Designing a nanobody against YhbY

An aspartate stands out on a helix of YhbY, a ribosome assembly RNA-binding protein from a Marinimicrobia bacterium. The starting nanobody offers it a salt bridge, a hydrogen bond and a nonpolar neighbor. Every structure and outcome here is a model's prediction of the interface, and none is a laboratory measurement.

Target sequence: MNLTSKQRKFLKSKAHHLKPKVLIGKNNISEGVISSIDDSLNTNELIKVRFHEGKVTEDRKKMLADSLKCQVVGCIGKILILFRQNQDKDKQKIKI

Starting nanobody: QVQLVESGGGSVQAGGSLRLSCAASGRFDNIEYIAWFRQAPGKERENVAVILLDTGKIYYAESVKGRFTISRDNAKNTVYLQMNSLKPEDTAVYYCAALKIRVGRYDPRGLTFYWGQGTQVTVSS

A model of the two together, with the target as the first chain:
Amino acid sequence: MNLTSKQRKFLKSKAHHLKPKVLIGKNNISEGVISSIDDSLNTNELIKVRFHEGKVTEDRKKMLADSLKCQVVGCIGKILILFRQNQDKDKQKIKI
Amino acid sequence: QVQLVESGGGSVQAGGSLRLSCAASGRFDNIEYIAWFRQAPGKERENVAVILLDTGKIYYAESVKGRFTISRDNAKNTVYLQMNSLKPEDTAVYYCAALKIRVGRYDPRGLTFYWGQGTQVTVSS
């Protein structure tokens, strides 16, 4: 579950060209937002999501990571980089 | 599959309190969390509070922090929402939800929400 510093650098580099796929409002994570992030992680493994309003607190980042069983690779302003590798090796797109 | 039944809704004056219960039964395999959501007329359903079943970690919506408390009784398979200092803005249908994620297996059919029927909470001025 924990990423090393080397793995984080690698994933940040691979995420450089990505565009945010999901907007997260100032309130809590909605069913639609959680489903969208899960679908994107299943498809791409490495994604960017954007907080539209509100503070990007450690609690909000941790809630996302815990709820979706994913890792926070980094945060740039209101953009969060998330990673969840597929459990099925045949479907893995990103090797770490 | 898991089945959820909410109770404890009703009408209360502003400043008052209510305690909602979510009785869970059936199969709990791969359930990640139990949560309370609410839906006011004309609005989308929004998360209010979450309790993670594996760690017991608790998260709240900013609008209810300090006023609402989520808890669970594992012996009764029941999750509670204690709502204090209620405001008219808290008026909504409150839903209990369970989130199932298939992890650790090669068959990731993804994320499934199981919903209760909802219980009405009305807060008058």

Residues are numbered sequentially along each chain, without an antibody numbering scheme, which makes the target aspartate D66. All swaps are in the nanobody, and each trial is compared with the current lead, initially the starting design.

Problem: What does E32H do in CDR1?

Solution: It comes out ahead in the prediction and becomes the current lead. E32 forms a salt bridge with target K69. Histidine gives that up but still rests against K69, reaches target S67 and hydrogen-bonds to the backbone of D66. A ring that can donate a hydrogen bond seems to suit this helix end better than a negative charge.

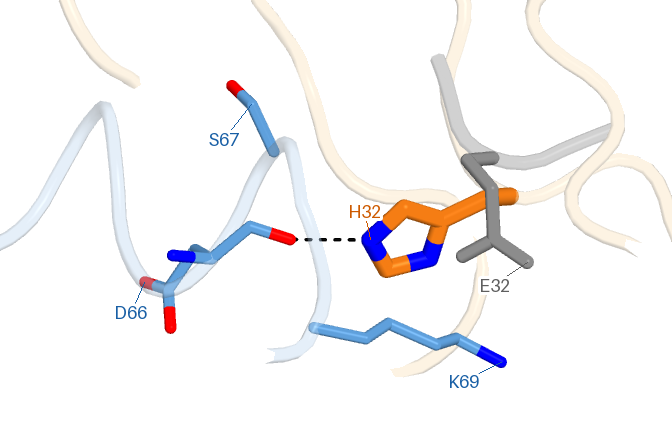
E32H beside target D66, S67 and K69, with the old side chain gray, the new one orange and target residues blue. These views use one predicted model apiece and draw its polar contacts as dashes; only those that persist from model to model count as bonds in the text.

Problem: How do L99F, D107G and R109G fare together in CDR3?

Solution: The predicted effect is positive, and all three are carried forward. L99 only grazes target S67, whereas F99 lies against target I34. G107 gains a backbone hydrogen bond to target N42, and position 109 remains peripheral. Binder V103 and G104 also engage target R84 and Q87, respectively. The glycines may help the loop settle, but no swap can be credited alone.

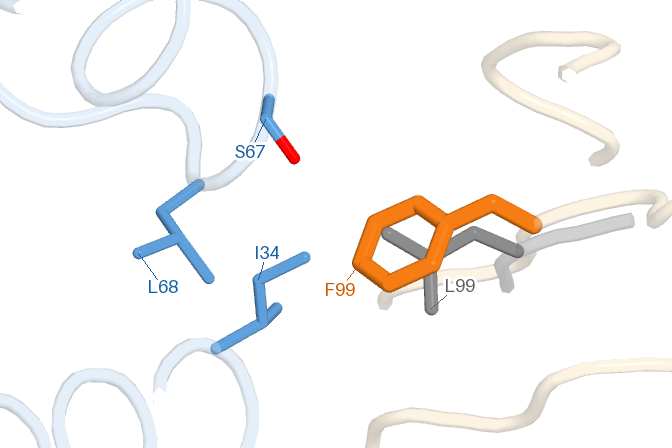
L99F with target I34, S67 and L68.

Problem: What follows from K57E in CDR2 with Y106T and G107F in CDR3?

Solution: The variant falls far behind in the prediction and is dropped. The salt bridge from K57 to target D66 becomes a likely repulsion between two acids. T106 loses the tyrosine's contacts with target T43 and K91, and F107 loses the bond to target N42. Any of these could contribute.

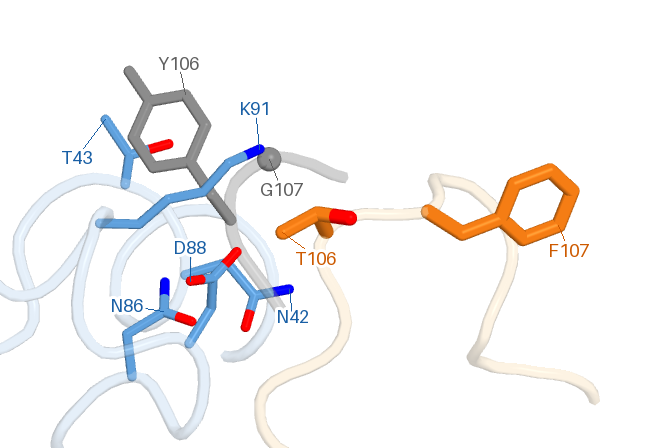
Y106T and G107F near target N42, T43, D88 and K91.

Problem: What happens with F99V and L111A in CDR3?

Solution: This pair comes out ahead in the prediction and enters the current lead. Both positions lose contact with target I34, but the pose shifts and A111 adds a backbone hydrogen bond to target D38. Framework N47 meets target I29, and W115 hydrogen-bonds to target E31. Smaller side chains may allow a better seating.

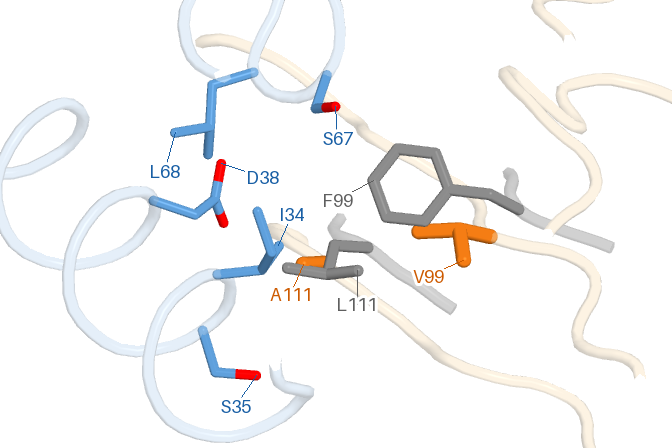
L111A and F99V near target I34, D38 and S67.

Problem: What does the reversal V99F do alone?

Solution: Its predicted effect is negative, so valine stays. V99 has no lasting contact, and phenylalanine regains target I34, yet the N47 contact and the W115 hydrogen bond disappear. In this setting, the ring's bulk apparently costs more than its extra contact earns.

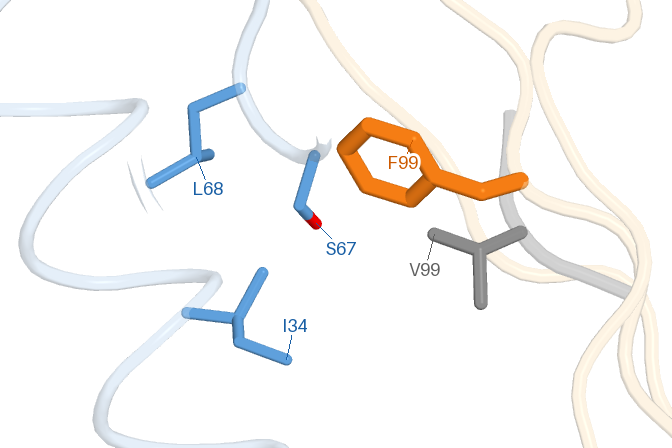
V99F beside target I34, S67 and L68.

Problem: How does G110R fare in CDR3?

Solution: The prediction is essentially level, and the swap is not kept. G110 brushes target D38 and N42. Arginine might be expected to pair with the acid, but its hydrogen bond to D38 comes from its backbone, so the added charge seems to go unused.

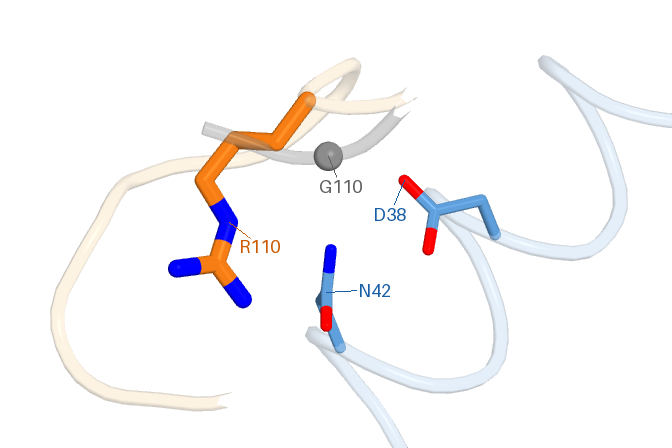
G110R with target D38 and N42.

Problem: What if V99F, V103R and G110R are combined?

Solution: The predicted effect is strongly negative, and the current lead stands. The pose shifts, with F99 touching target I34 and R110 forming a salt bridge to target D39. However, R103 loses valine's hold on target K69, R84 and Q87. Arginine plausibly fits poorly between two positive residues, though V99F already carries a penalty.

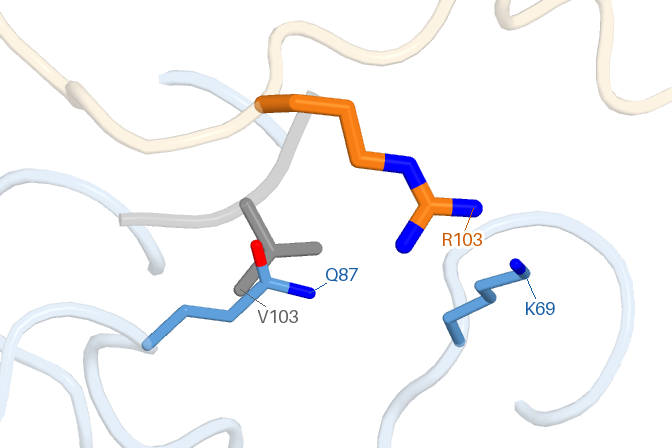
V103R near target K69 and Q87, with the old binder laid onto the new pose.

Problem: What comes of pairing L52N in CDR2 with V103R?

Solution: The pair lands far behind in the prediction and is discarded. The model cannot place this variant reliably, so its contacts are unknown. In the current lead, L52 leans on target D66 and V103 sits by target K69 and R84. Losing both nonpolar side chains may be the cause.

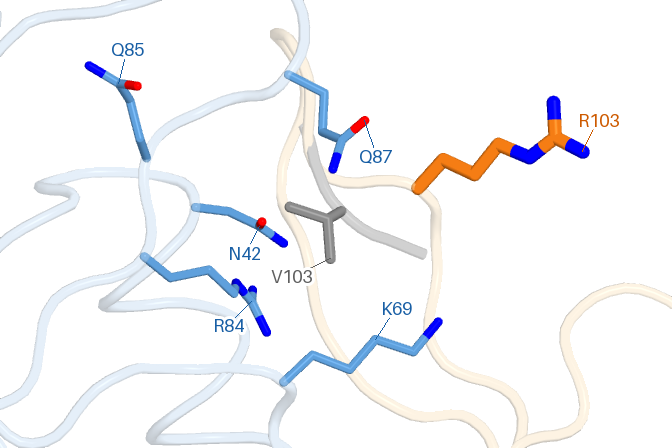
V103R near target K69, R84 and Q87, with the variant laid onto the earlier design's pose.

Problem: How do Y59A in CDR2 and Y106V and A111N in CDR3 perform?

Solution: They trail by a wide margin in the prediction and are left out. Y59 lies across target K62, M63 and D66, hydrogen-bonding to the last. Alanine keeps only K62 and M63. As the pose shifts, V106 lets go of target K91 and N111 loses the backbone bond to target D38, so the cost may be shared.

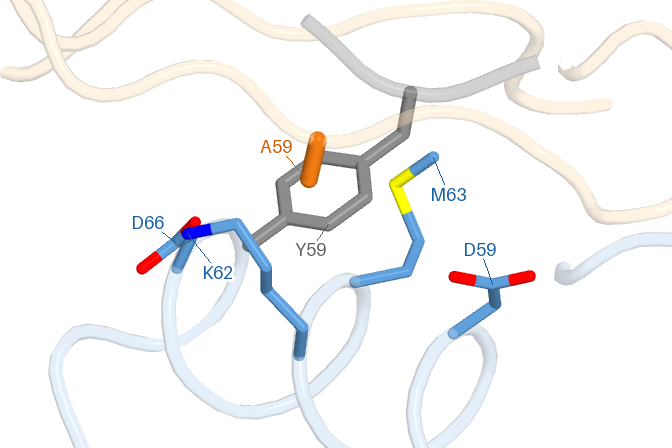
Y59A with target D59, K62, M63 and D66.

Problem: What about Y33L in CDR1, together with Y59V and G104V?

Solution: The predicted effect is heavily negative, and none is retained. L33 trades target S67 for I29. V59 touches target N28, D59 and M63 but leaves D66, while position 104 stays marginal. Binder H32 also loses its bond to D66, suggesting that the grip on this helix has loosened.

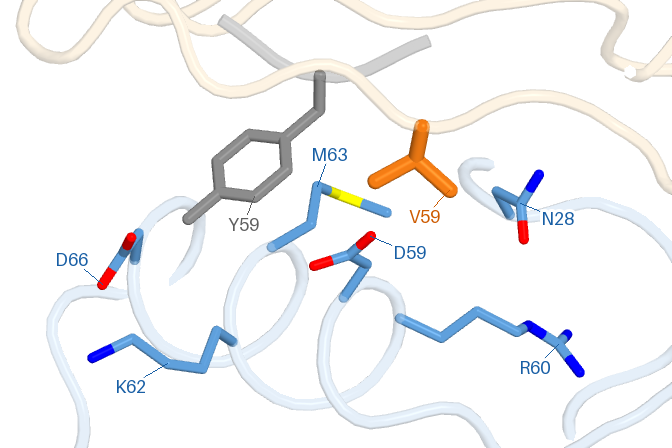
Y59V near target N28, D59, M63 and D66.

Problem: Where do Y59P, R102K and G104A take the design?

Solution: It ends up far behind in the prediction, leaving the current lead unchanged. The pose shifts, and the two CDR3 positions lose their faint contacts. P59 touches target M63 and D66 but has no hydroxyl to offer the aspartate. Proline also constrains the backbone, which may add to the cost.

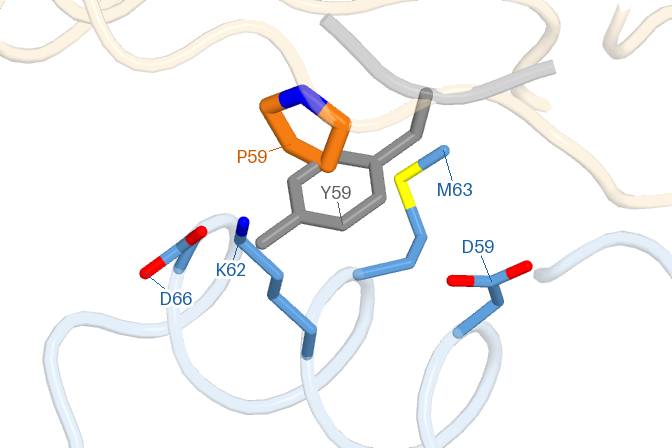
Y59P beside target K62, M63 and D66.

Problem: What do G104L and G110M do in CDR3?

Solution: They come out behind in the prediction and are set aside. Like the glycines, L104 only skims target N86 and D88, and M110 target D38 and N42. Binder V103 meanwhile loses target R84. Greasy bulk beside these polar residues probably gains little and may disturb the loop.

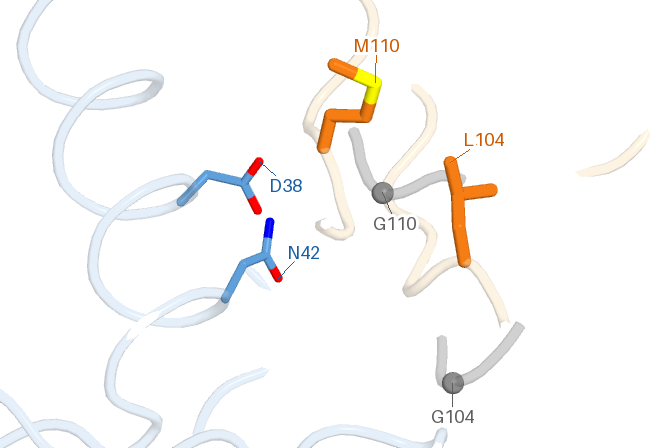
G104L and G110M near target D38 and N42, with the old binder laid onto the new pose.

Problem: How do I101M and A111L fare in CDR3?

Solution: The predicted effect is about neutral, so neither is adopted. M101 keeps isoleucine's contact with target K69, L111 keeps the backbone bond to target D38, and both reach target L68. Binder V103 loses target R84 and Q87, however, so gains and losses may cancel.

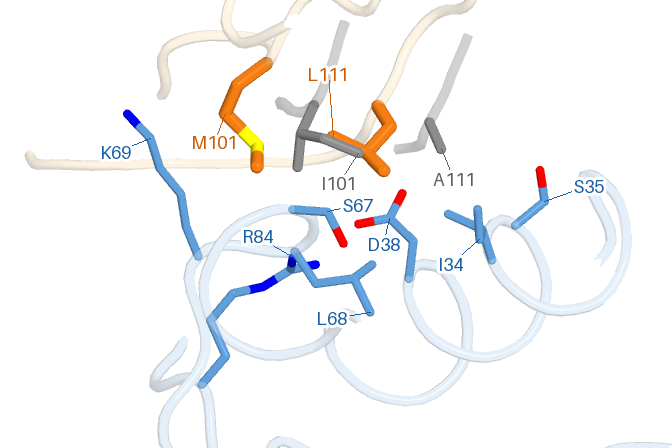
I101M and A111L around target D38, L68 and K69.

Problem: What results from G110T and F113N in CDR3?

Solution: The prediction puts them far behind, and they go no further. Position 110 stays at the margin. F113 covers target E31 and I34, whereas asparagine hardly reaches E31, and the pose shifts. Losing the ring's nonpolar surface is the likelier cause, though this trial cannot separate the swaps.

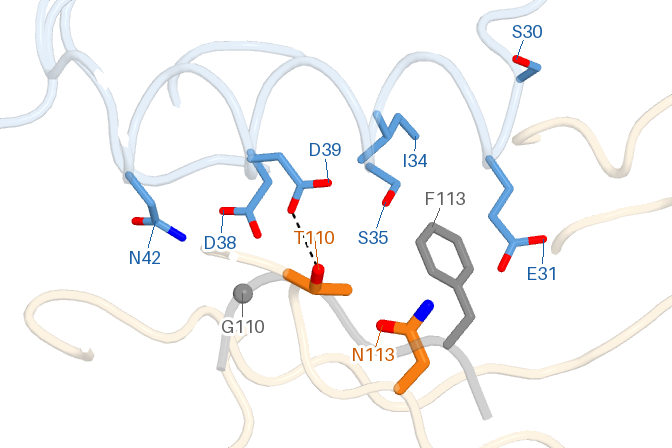
G110T and F113N near target E31, I34, D38 and N42.

Problem: What does F113R do by itself?

Solution: Its predicted effect is negative, and phenylalanine stays. Arginine hydrogen-bonds to target S35 but leaves E31 and I34, and the pose moves. A polar link appears not to replace a ring laid against this helix.

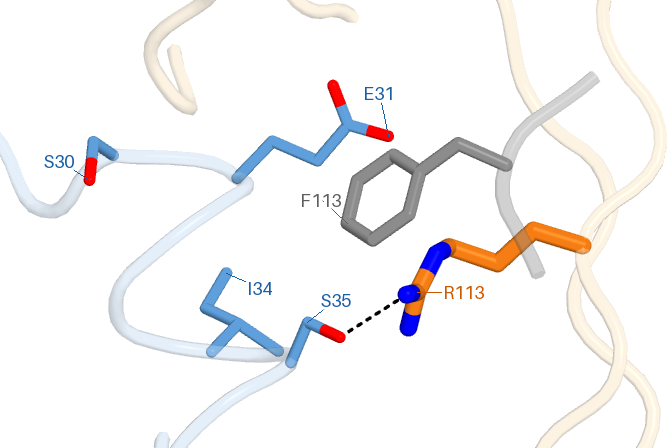
F113R with target E31, I34 and S35.

Problem: How does the design respond to Y59S and I101T?

Solution: It drops far behind in the prediction, and the current lead holds. No dependable pose emerges, so new contacts cannot explain the result. These small polar residues probably cannot replace Y59 along target K62, M63 and D66, or I101 against target K69.

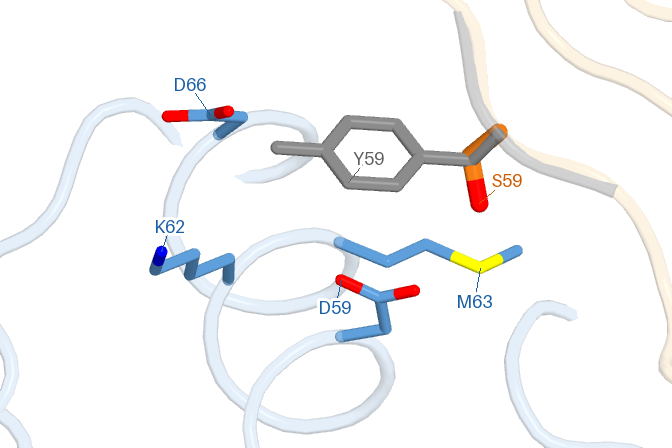
Y59S near target K62, M63 and D66, with the variant laid onto the earlier design's pose.

Problem: What is the effect of H32S, L52N and G104Y?

Solution: The predicted effect is sharply negative, and the set is dropped. In a shifted pose, Y104 meets target N42 and hydrogen-bonds to target K91. But S32 and N52 lose their predecessors' contacts around target D66, and binder Y59 leaves it too. The new loop contacts evidently do not compensate.

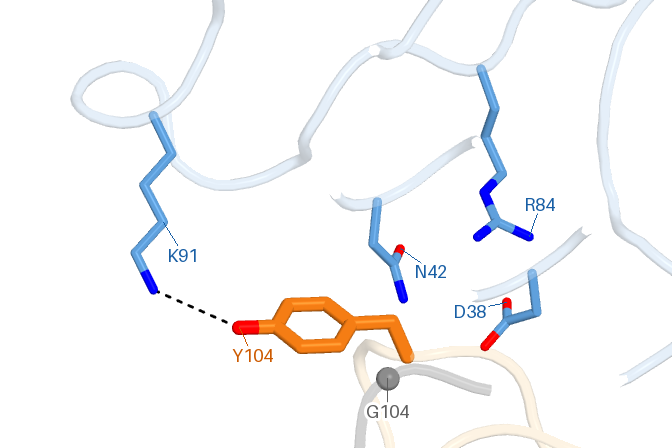
G104Y near target N42 and K91, with the old binder laid onto the new pose.

The best design is the one from trial 4, carrying E32H, L99V, D107G, R109G and L111A. It comes out far ahead of the start in the prediction, with a confidently modelled interface.

Final nanobody: QVQLVESGGGSVQAGGSLRLSCAASGRFDNIHYIAWFRQAPGKERENVAVILLDTGKIYYAESVKGRFTISRDNAKNTVYLQMNSLKPEDTAVYYCAAVKIRVGRYGPGGATFYWGQGTQVTVSS

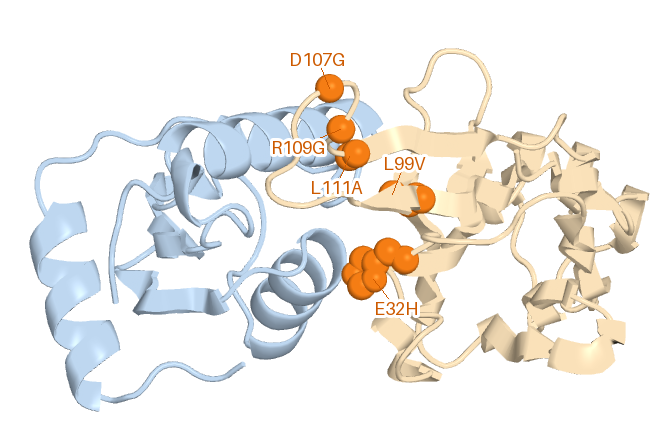
The whole final complex, with the target pale blue, the binder pale orange and side chains that differ from the start as orange spheres.

The predictions favor a binder that surrounds target D66, with histidine at 32 bonding to its backbone, leucine at 52 against it, lysine at 57 pairing with its charge and tyrosine at 59 supplying a ring and a hydroxyl. They also favor nonpolar residues at 101 and 103 beside target K69, and tyrosine at 106 against target K91. Much of this evidence comes from combined swaps.

On the helix bearing target E31, I34 and D38, the modelled interface rests on binder F113, W115 and a backbone hydrogen bond from 111. Single swaps support phenylalanine over arginine at 113 and valine over phenylalanine at 99, and glycines serve well at 104, 107 and 110. The predictions argue against an acid facing D66, arginine at 103, removal of the rings at 59 and 113, and bulk that adds a local contact while unseating others.